# Covering a Helical Surface on a Bacterial PIN Domain

## The surface and the starting helix

The surface in question is a patch of neighboring helices with a greasy floor and a few charged and polar residues at its edges. It belongs to a bacterial PIN domain protein, a member of a fold family that includes many RNA-cutting enzymes. The binder was a 70-residue minibinder that laid one long helix across this patch, with a strand and a loop alongside. All structures and all binding outcomes here were computed, never measured at the bench.

Target sequence: MQYVLDACALLAFLRGEEGADKIESLLLDNNNRCLAHAVNLCEVYFNLVREYGEPTARAAIQNFRDIGILTVDDMSEPFWQDAGNLKATIKRISLADCFGLVTARNFKSPFVTSDHHELEAVSQYFPEIEISFFR

Starting binder sequence: MTYLERVLKEVEKADAYDVTPAEYGGKEYIVYVTEDGAWIVPADGDDDEDDEEVALMFLRLFRLKNKLKQ

Predicted starting complex, target first:
């Protein structure tokens, strides 16, 4: 099964936060493919740069690739117009999450997140996008 | 007790352990592997909170990669 991971899911695993075991279980299942949009990986990257510096952040991103997380780097005009439409409809959702949500829709796969209050509105306006909360 | 001291106490409980160097982000680490698990510490003996957080982050990645090989 495919899963699209947002930045909070990846950071929660790295930091051992609540829900980290669920993310680990997704990554360990050989029947799963885990995807992340490059914008969500950028968010992981800049958080780690601020906390620990660029060399550590680069190493963490490379280790996620080594584990088998596939980067989605679609920045085509239809793709980012779709992300823009989500942002325009749901004001409180971050632009980074809009890219993750369009990725999840296009791969017909759940978007894995912890943002209950923001992403529950997504289910109301865009019921075709499946949301999975890891905490 | 410091993170390094906690790790060394855990390693001491084992009858035997292997020691492997590792590098993450241009910084050197020491990985201790026993029958009970693996632990990672900065090679330079730095023990502040940021060093522990980074060591634990890479330990989680190390453990996951090992489980995937099985």
């Amino acid at each position: 099964m495919q899963y699209v991971l947002d930045a909070c899911a990846l950071l929660a695993f790295l930091r051992g936060e609540e829900g980290a075991d669920k993310i680990e279980s997704l990554l360990l299942d050989n029947n799963n493919r885990c995807l992340a949009h490059a914008v969500n990986l950028c968010e992981v990257y800049f958080n780690l740069v601020r906390e620990y510096g660029e060399p550590t952040a680069r190493a963490a991103i490379q280790n996620f690739r080594d584990i088998g997380i596939l980067t989605v780097d679609d920045m085509s005009e239809p793709f980012w117009q779709d992300a823009g439409n989500l942002k325009a409809t749901i004001k409180r959702i971050s632009l980074a999450d809009c890219f993750g949500l369009v990725t999840a829709r296009n791969f017909k796969s759940p978007f894995v997140t912890s943002d209950h209050h923001e992403l529950e509105a997504v289910s109301q306006y865009f019921p075709e996008i499946e949301i999975s909360f890891f905490r | 007790m410091t993170y390094l001291e906690r790790v060394l106490k855990e390693v001491e409980k084992a009858d035997a352990y292997d020691v492997t160097p590792a590098e993450y982000g241009g910084k050197e680490y020491i990985v201790y592997v026993t029958e009970d698990g693996a632990w990672i510490v900065p090679a330079d003996g730095d023990d502040d909170e940021d060093d522990e957080e980074v060591a634990l982050m890479f330990l989680r990645l190390f453990r996951l990669k090992n489980k995937l090989k099985q």

On the target, F13, L14, L27, L28 and I67 supplied much of the greasy floor. Y52, T56, A59 and A60 formed another stretch, while E24, N30, N63 and D66 offered charge or polarity. The binder met them mainly through its second helix, from E53 to K65, and the short tail after it. Each round tested one mutation against the incumbent, the best design so far, and the starting design was the first incumbent.

## The tail and the helix's arginine

Round one was K to M at position 67, in the binder's tail. The lysine had formed a salt bridge with the target's E24 and rested against L28. The mutant heavily underperformed the incumbent in silico, so K67 stayed. The model could not place the methionine dependably. Methionine carries no charge, so the loss of the pairing with E24 probably mattered.

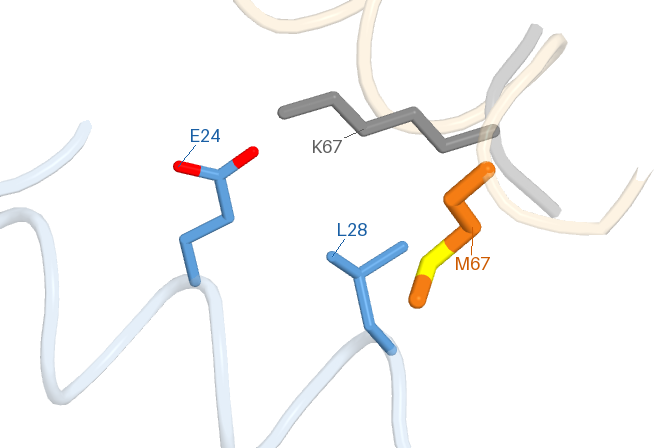
Close-up of K to M at position 67, laid onto the earlier design's pose, with target residues E24 and L28; the old side chain is gray, the new one orange and the target blue. These views use one predicted model apiece and draw its polar contacts as dashes; a bond that most other predictions lack is treated as absent in the text.

Round two moved one residue along: L to K at position 68, where the leucine had sat against L28 and I67 of the target. In silico the mutant performed on a par with the incumbent, which was kept. The new lysine still touched L28 and I67, and added hydrogen bonds to N30 and to the backbone of L27. Its long hydrocarbon portion may have stood in for the leucine.

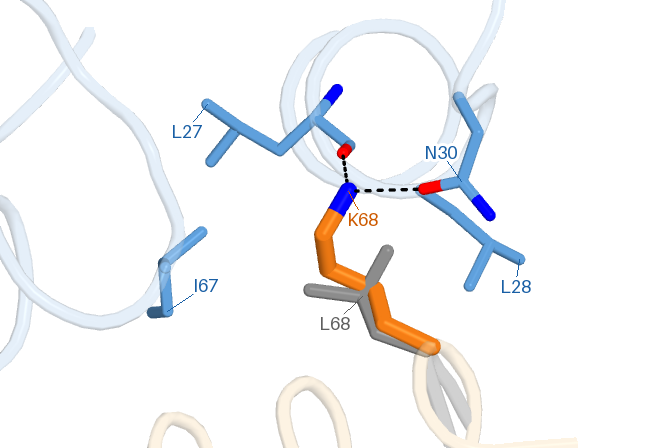
Close-up of L to K at position 68, with target residues L27, L28, N30 and I67.

Round three was R to Q at position 60, on the helix. The arginine had lain against F13 and G16 and hydrogen-bonded to the backbone of L14. The glutamine version underperformed in silico, and R60 remained. No reliable position emerged for the new side chain. Glutamine is shorter and uncharged, so it may not have replaced arginine's reach.

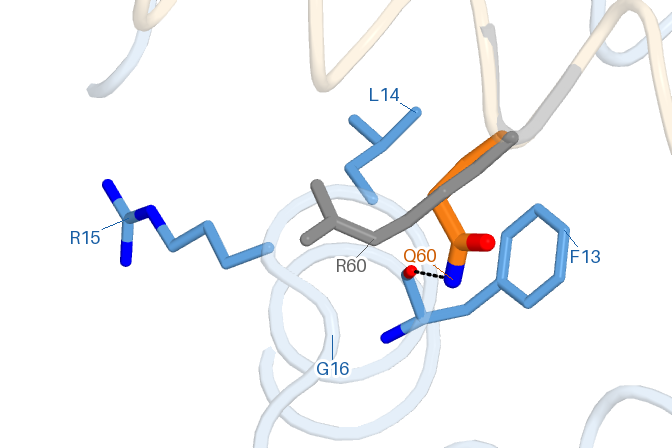
Close-up of R to Q at position 60, with target residues F13, L14, R15 and G16.

## The middle of the helix, and the tail again

Round four turned to F58, which had nestled against T56 and A59 of the target, and made it M. This mutant underperformed by a wide margin in silico; the incumbent held. The methionine had no well-defined placement in the model. It is greasy too, so the missing aromatic ring is the likelier problem.

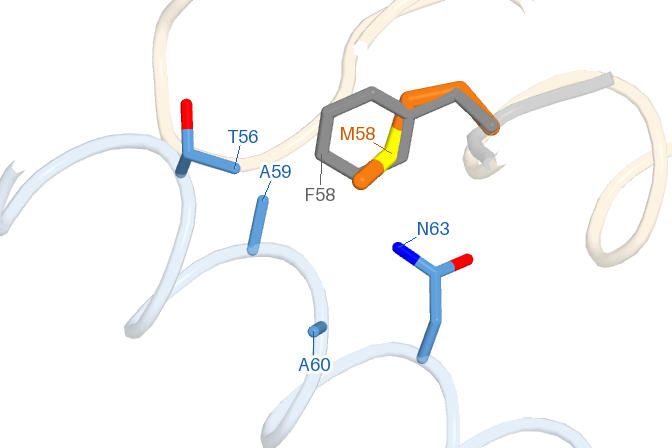
Close-up of F to M at position 58, with target residues T56, A59, A60 and N63.

Round five was M to Y at position 57, a neighboring residue that had pressed on the target's L14. Again the mutant underperformed badly in silico, and M57 was retained. The tyrosine's position was uncertain. A bulkier, stiffer ring was perhaps hard to accommodate where a flexible methionine had been.

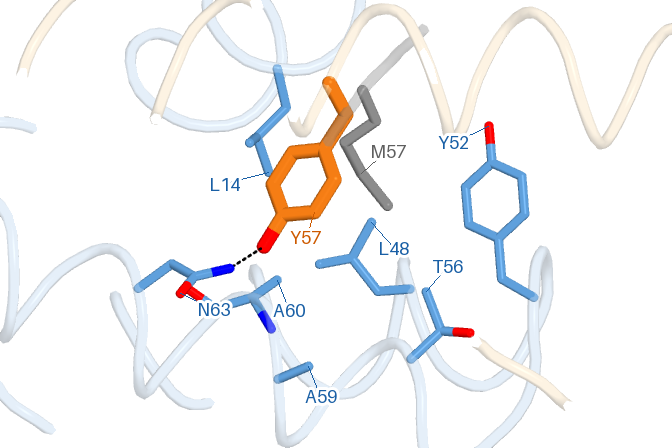
Close-up of M to Y at position 57, with target residues L14, L48, Y52, T56, A59, A60 and N63.

Round six went back to the tail with K to Y at position 67, replacing the lysine that paired with E24 and touched L28. The mutant underperformed in silico, and the lysine stayed. Tyrosine kept the contact with L28 but not the salt bridge, while F58 picked up a contact with A60. As with methionine, the absent positive charge is a reasonable suspect.

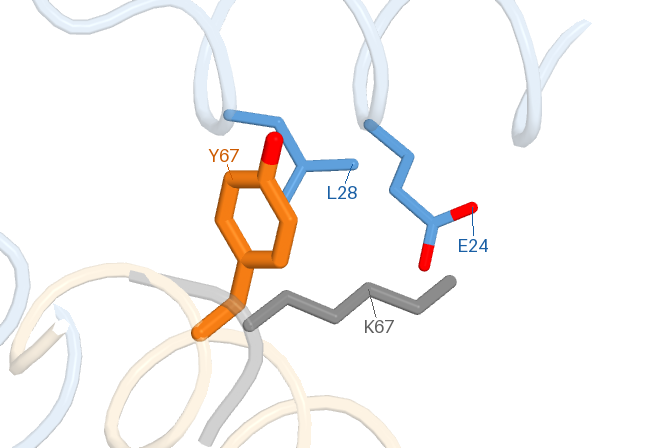
Close-up of K to Y at position 67, with target residues E24 and L28.

Round seven was V to P at position 54, near the start of the helix, where the valine had touched Y52 and T56. In silico the incumbent outperformed this mutant and was kept. The proline could not be positioned with confidence. Proline fits poorly within most helices, so the damage may have come through the binder's own backbone.

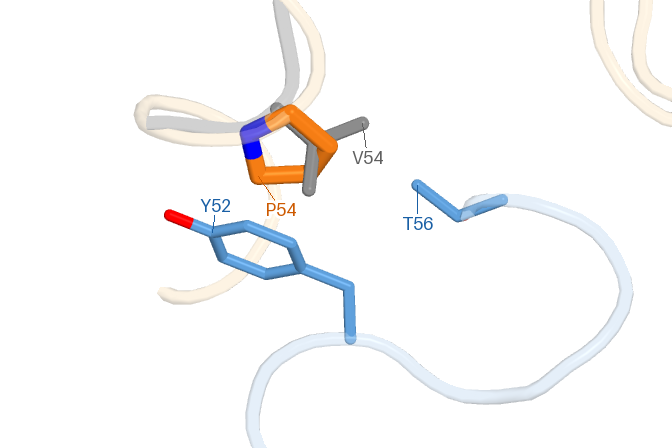
Close-up of V to P at position 54, with target residues Y52 and T56.

## Y52, the arginine and the greasy floor

Round eight was E to R at position 53. The glutamate had both touched the target's Y52 and hydrogen-bonded to it. This mutant outperformed the incumbent in silico and took its place. The arginine still lay against Y52, but without the hydrogen bond, so the contacts alone don't explain the gain. A positive charge beside an aromatic ring can be favorable, which is one possible reason.

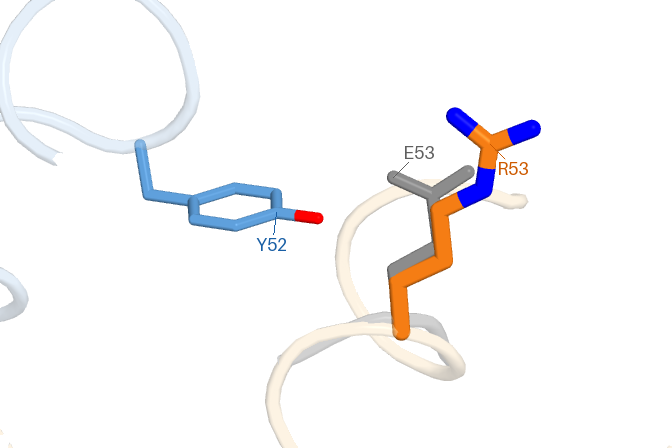
Close-up of E to R at position 53, with target residue Y52.

Round nine, now built on R53, was R to W at position 60, the residue that reached F13, G16 and the backbone of L14. The mutant greatly underperformed in silico, and R60 was kept once more. Tryptophan found no settled place in the model. Like glutamine, it lacks arginine's long, charged chain, and that may be what the two failures share.

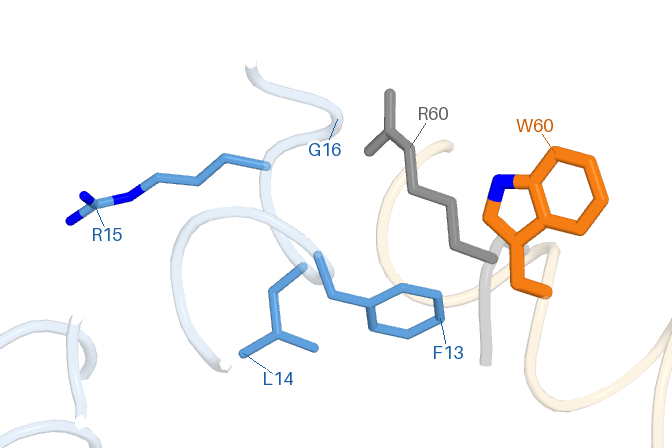
Close-up of R to W at position 60, laid onto the earlier design's pose, with target residues F13, L14, R15 and G16.

Round ten was L to A at position 68, where the leucine rested on L28 and I67. It underperformed in silico, leaving the incumbent in place. The alanine made only slight contact with L28 and N30. Lysine here had kept the greasy contacts and held level; alanine is probably too short to do so.

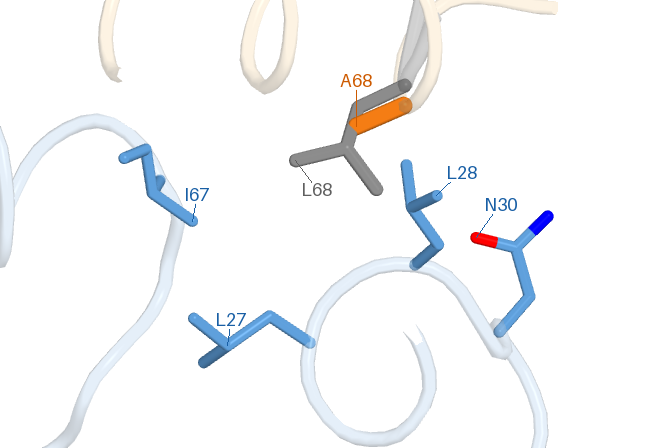
Close-up of L to A at position 68, with target residues L27, L28, N30 and I67.

Round eleven was L to A at position 64, on the helix, where the leucine had touched F13, L27, L28 and I67. This mutant outperformed the incumbent in silico by a wide margin and replaced it. The alanine retained L27 and I67 but not F13 or L28, and K67 gained a hydrogen bond to the backbone of L27. The smaller side chain may have relieved crowding and let the tail settle better.

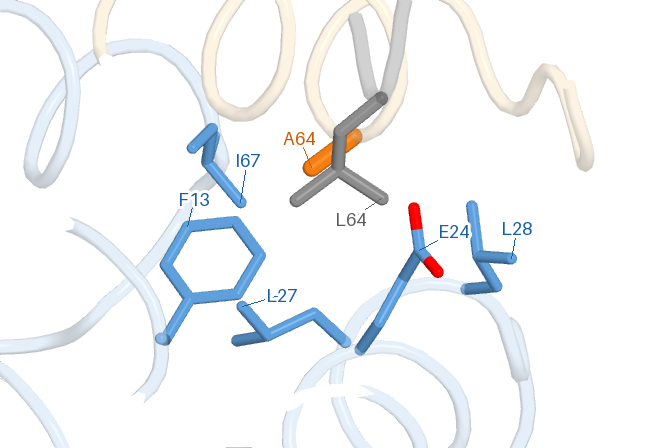
Close-up of L to A at position 64, with target residues F13, E24, L27, L28 and I67.

## The strand and its loop

Round twelve, with R53 and A64 both in place, was Y to F at position 24 on the first strand. The tyrosine had only grazed A59 and N63. In silico the mutant outperformed the incumbent and became the new one. The phenylalanine sat firmly against A59 and A60. M57 exchanged A60 for T56, and F58 let go of T56 and A59. Without its hydroxyl, the ring is probably better suited to the alanines.

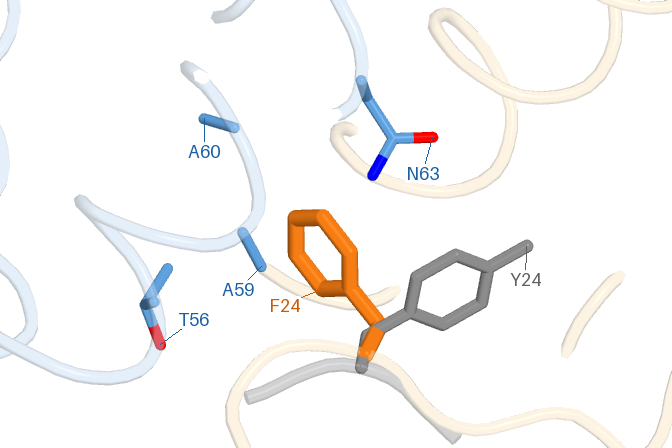
Close-up of Y to F at position 24, with target residues T56, A59, A60 and N63.

Round thirteen was G to L at position 25, in the adjoining loop, where the glycine had brushed P55, T56 and A59. The mutant underperformed heavily in silico, and G25 stayed. Yet the leucine contacted all three residues more fully, and K65 gained a hydrogen bond to N63. Meanwhile F24 lost A60, M57 lost T56 and L61 lost F13. The added bulk may have pushed its neighbors out of place.

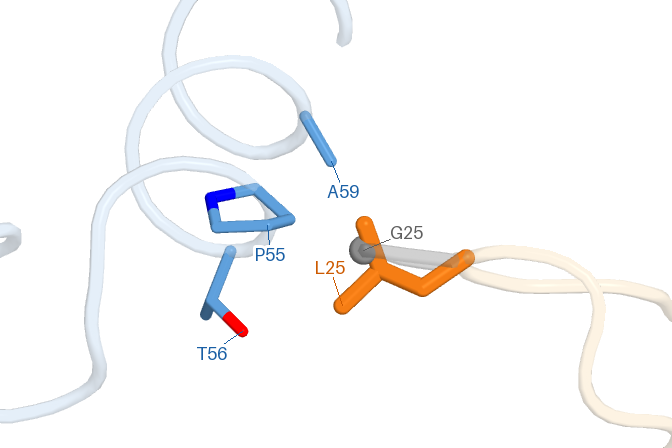
Close-up of G to L at position 25, with target residues P55, T56 and A59.

## The charged edge and the core of the helix

Round fourteen was R to K at position 63, where the arginine formed a salt bridge with the target's E24. The lysine version underperformed in silico, so R63 was retained. Lysine came only loosely near E24 and L28, and the salt bridge was gone. The charge was unchanged, so the shape and reach of arginine seem to have mattered.

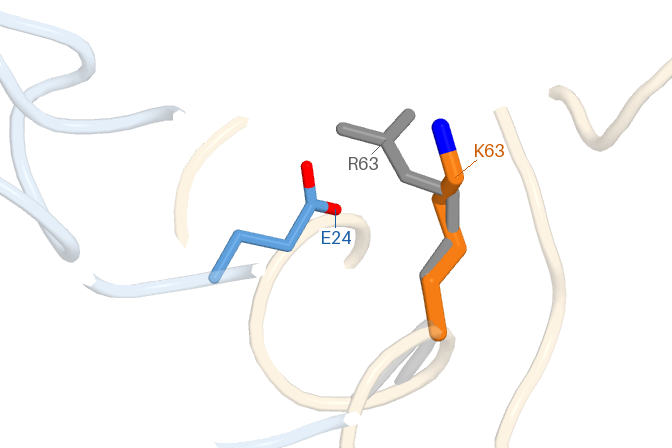
Close-up of R to K at position 63, with target residue E24.

Round fifteen returned to V54, which by now touched only Y52, and made it A. In silico there was little to separate mutant and incumbent, and the incumbent was kept. Alanine preserved the contact with Y52, though M57 lost T56 and L61 lost F13. Alanine is at home in helices, which may be why it was tolerated better than proline.

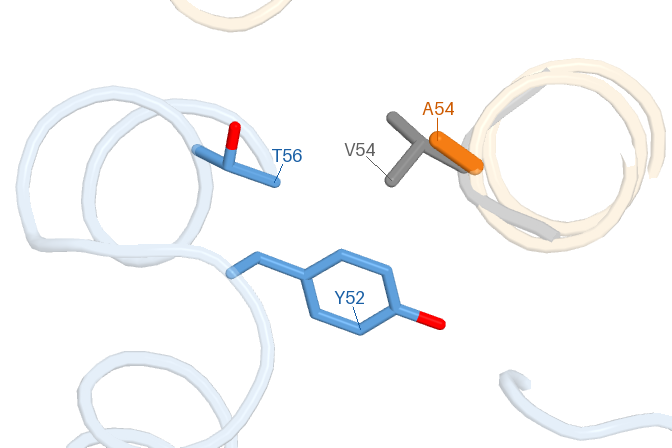
Close-up of V to A at position 54, with target residues Y52 and T56.

Round sixteen was A to E at position 22, on the first strand, where the alanine had no stable contact with the target. The mutant underperformed in silico, and A22 remained. The glutamate had no stable contact either, so the interface offers no explanation.

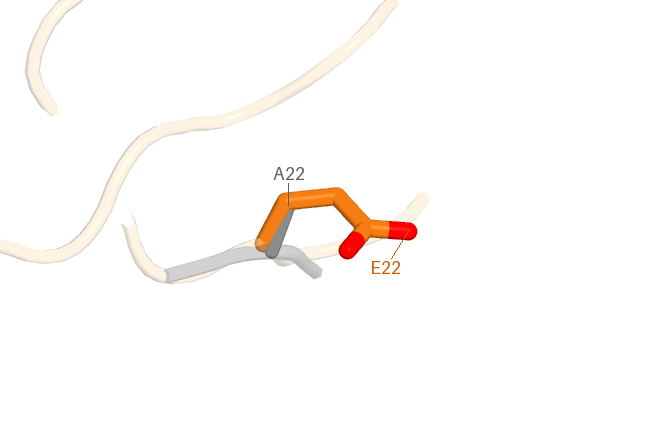
Close-up of A to E at position 22, with no target residue near enough to be drawn.

Round seventeen was L to I at position 61, where the leucine reached F13, L14, A60, N63 and F64. The mutant underperformed in silico; L61 was kept. Isoleucine held L14, A60 and N63 but lost F13 and F64. Around it, F24 traded A59 and A60 for N63, M57 traded T56 for A60, and V54 gained T56. Isoleucine is as greasy as leucine, so its different branching is the likelier cause.

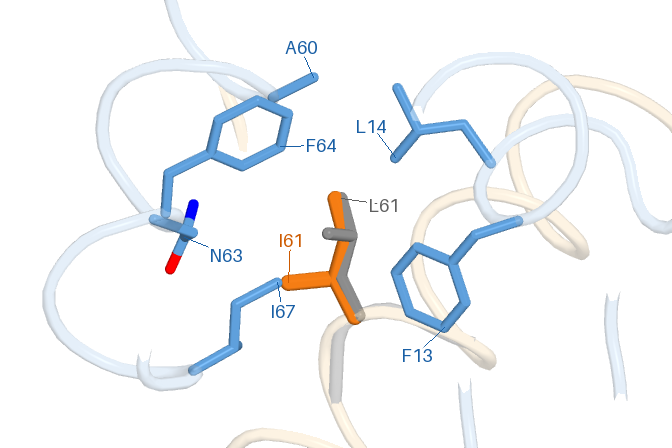
Close-up of L to I at position 61, with target residues F13, L14, A60, N63, F64 and I67.

Round eighteen was K to E at position 67. In this incumbent the lysine touched L28 and hydrogen-bonded to N30 and to the backbone of L27. The mutant underperformed by a large margin in silico, and K67 stayed. Glutamate kept L28 but neither hydrogen bond, and A64 lost L27. The reversed charge probably suited this spot poorly.

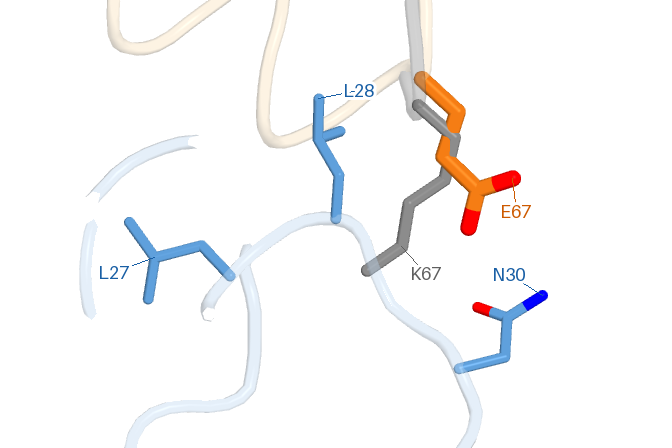
Close-up of K to E at position 67, with target residues L27, L28 and N30.

The last incumbent, and the best design overall, therefore carried E53R, L64A and Y24F. It outperformed the starting design in silico by a wide margin.

Final binder sequence: MTYLERVLKEVEKADAYDVTPAEFGGKEYIVYVTEDGAWIVPADGDDDEDDERVALMFLRLFRAKNKLKQ

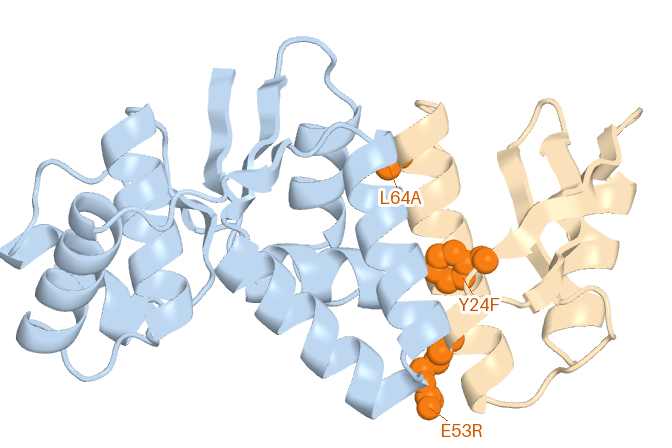
The whole final complex, with the target in pale blue, the binder in pale orange and the side chains changed from the start as orange spheres.

## What this target wants from a binder

The predictions favored a positive charge at 67, near E24, N30 and the backbone of L27: methionine, tyrosine and glutamate all did worse than lysine. They favored arginine at 60, against F13, G16 and L14, over glutamine or tryptophan, and arginine at 63, facing E24, over lysine.

On the greasy floor, size mattered position by position. Leucine was preferred to isoleucine at 61, but alanine to leucine at 64. At 68, leucine and lysine were predicted to be about equal, and alanine was too small. Phenylalanine at 24 suited A59 and A60 better than tyrosine did. Methionine was favored over tyrosine at 57, and phenylalanine over methionine at 58, though both were tested only in the starting design, and F58 was no longer among the main contacts at the end.

Beside Y52, arginine was favored over glutamate at 53, for reasons the contacts leave open. Position 54 accepted valine or alanine, but not proline.

The predictions advise against leucine at 25, even though it adds contacts, and against glutamate at 22, for no visible reason. More contact was not reliably better: shrinking residue 64 gave a large predicted gain, while filling out residue 25 brought a large predicted loss.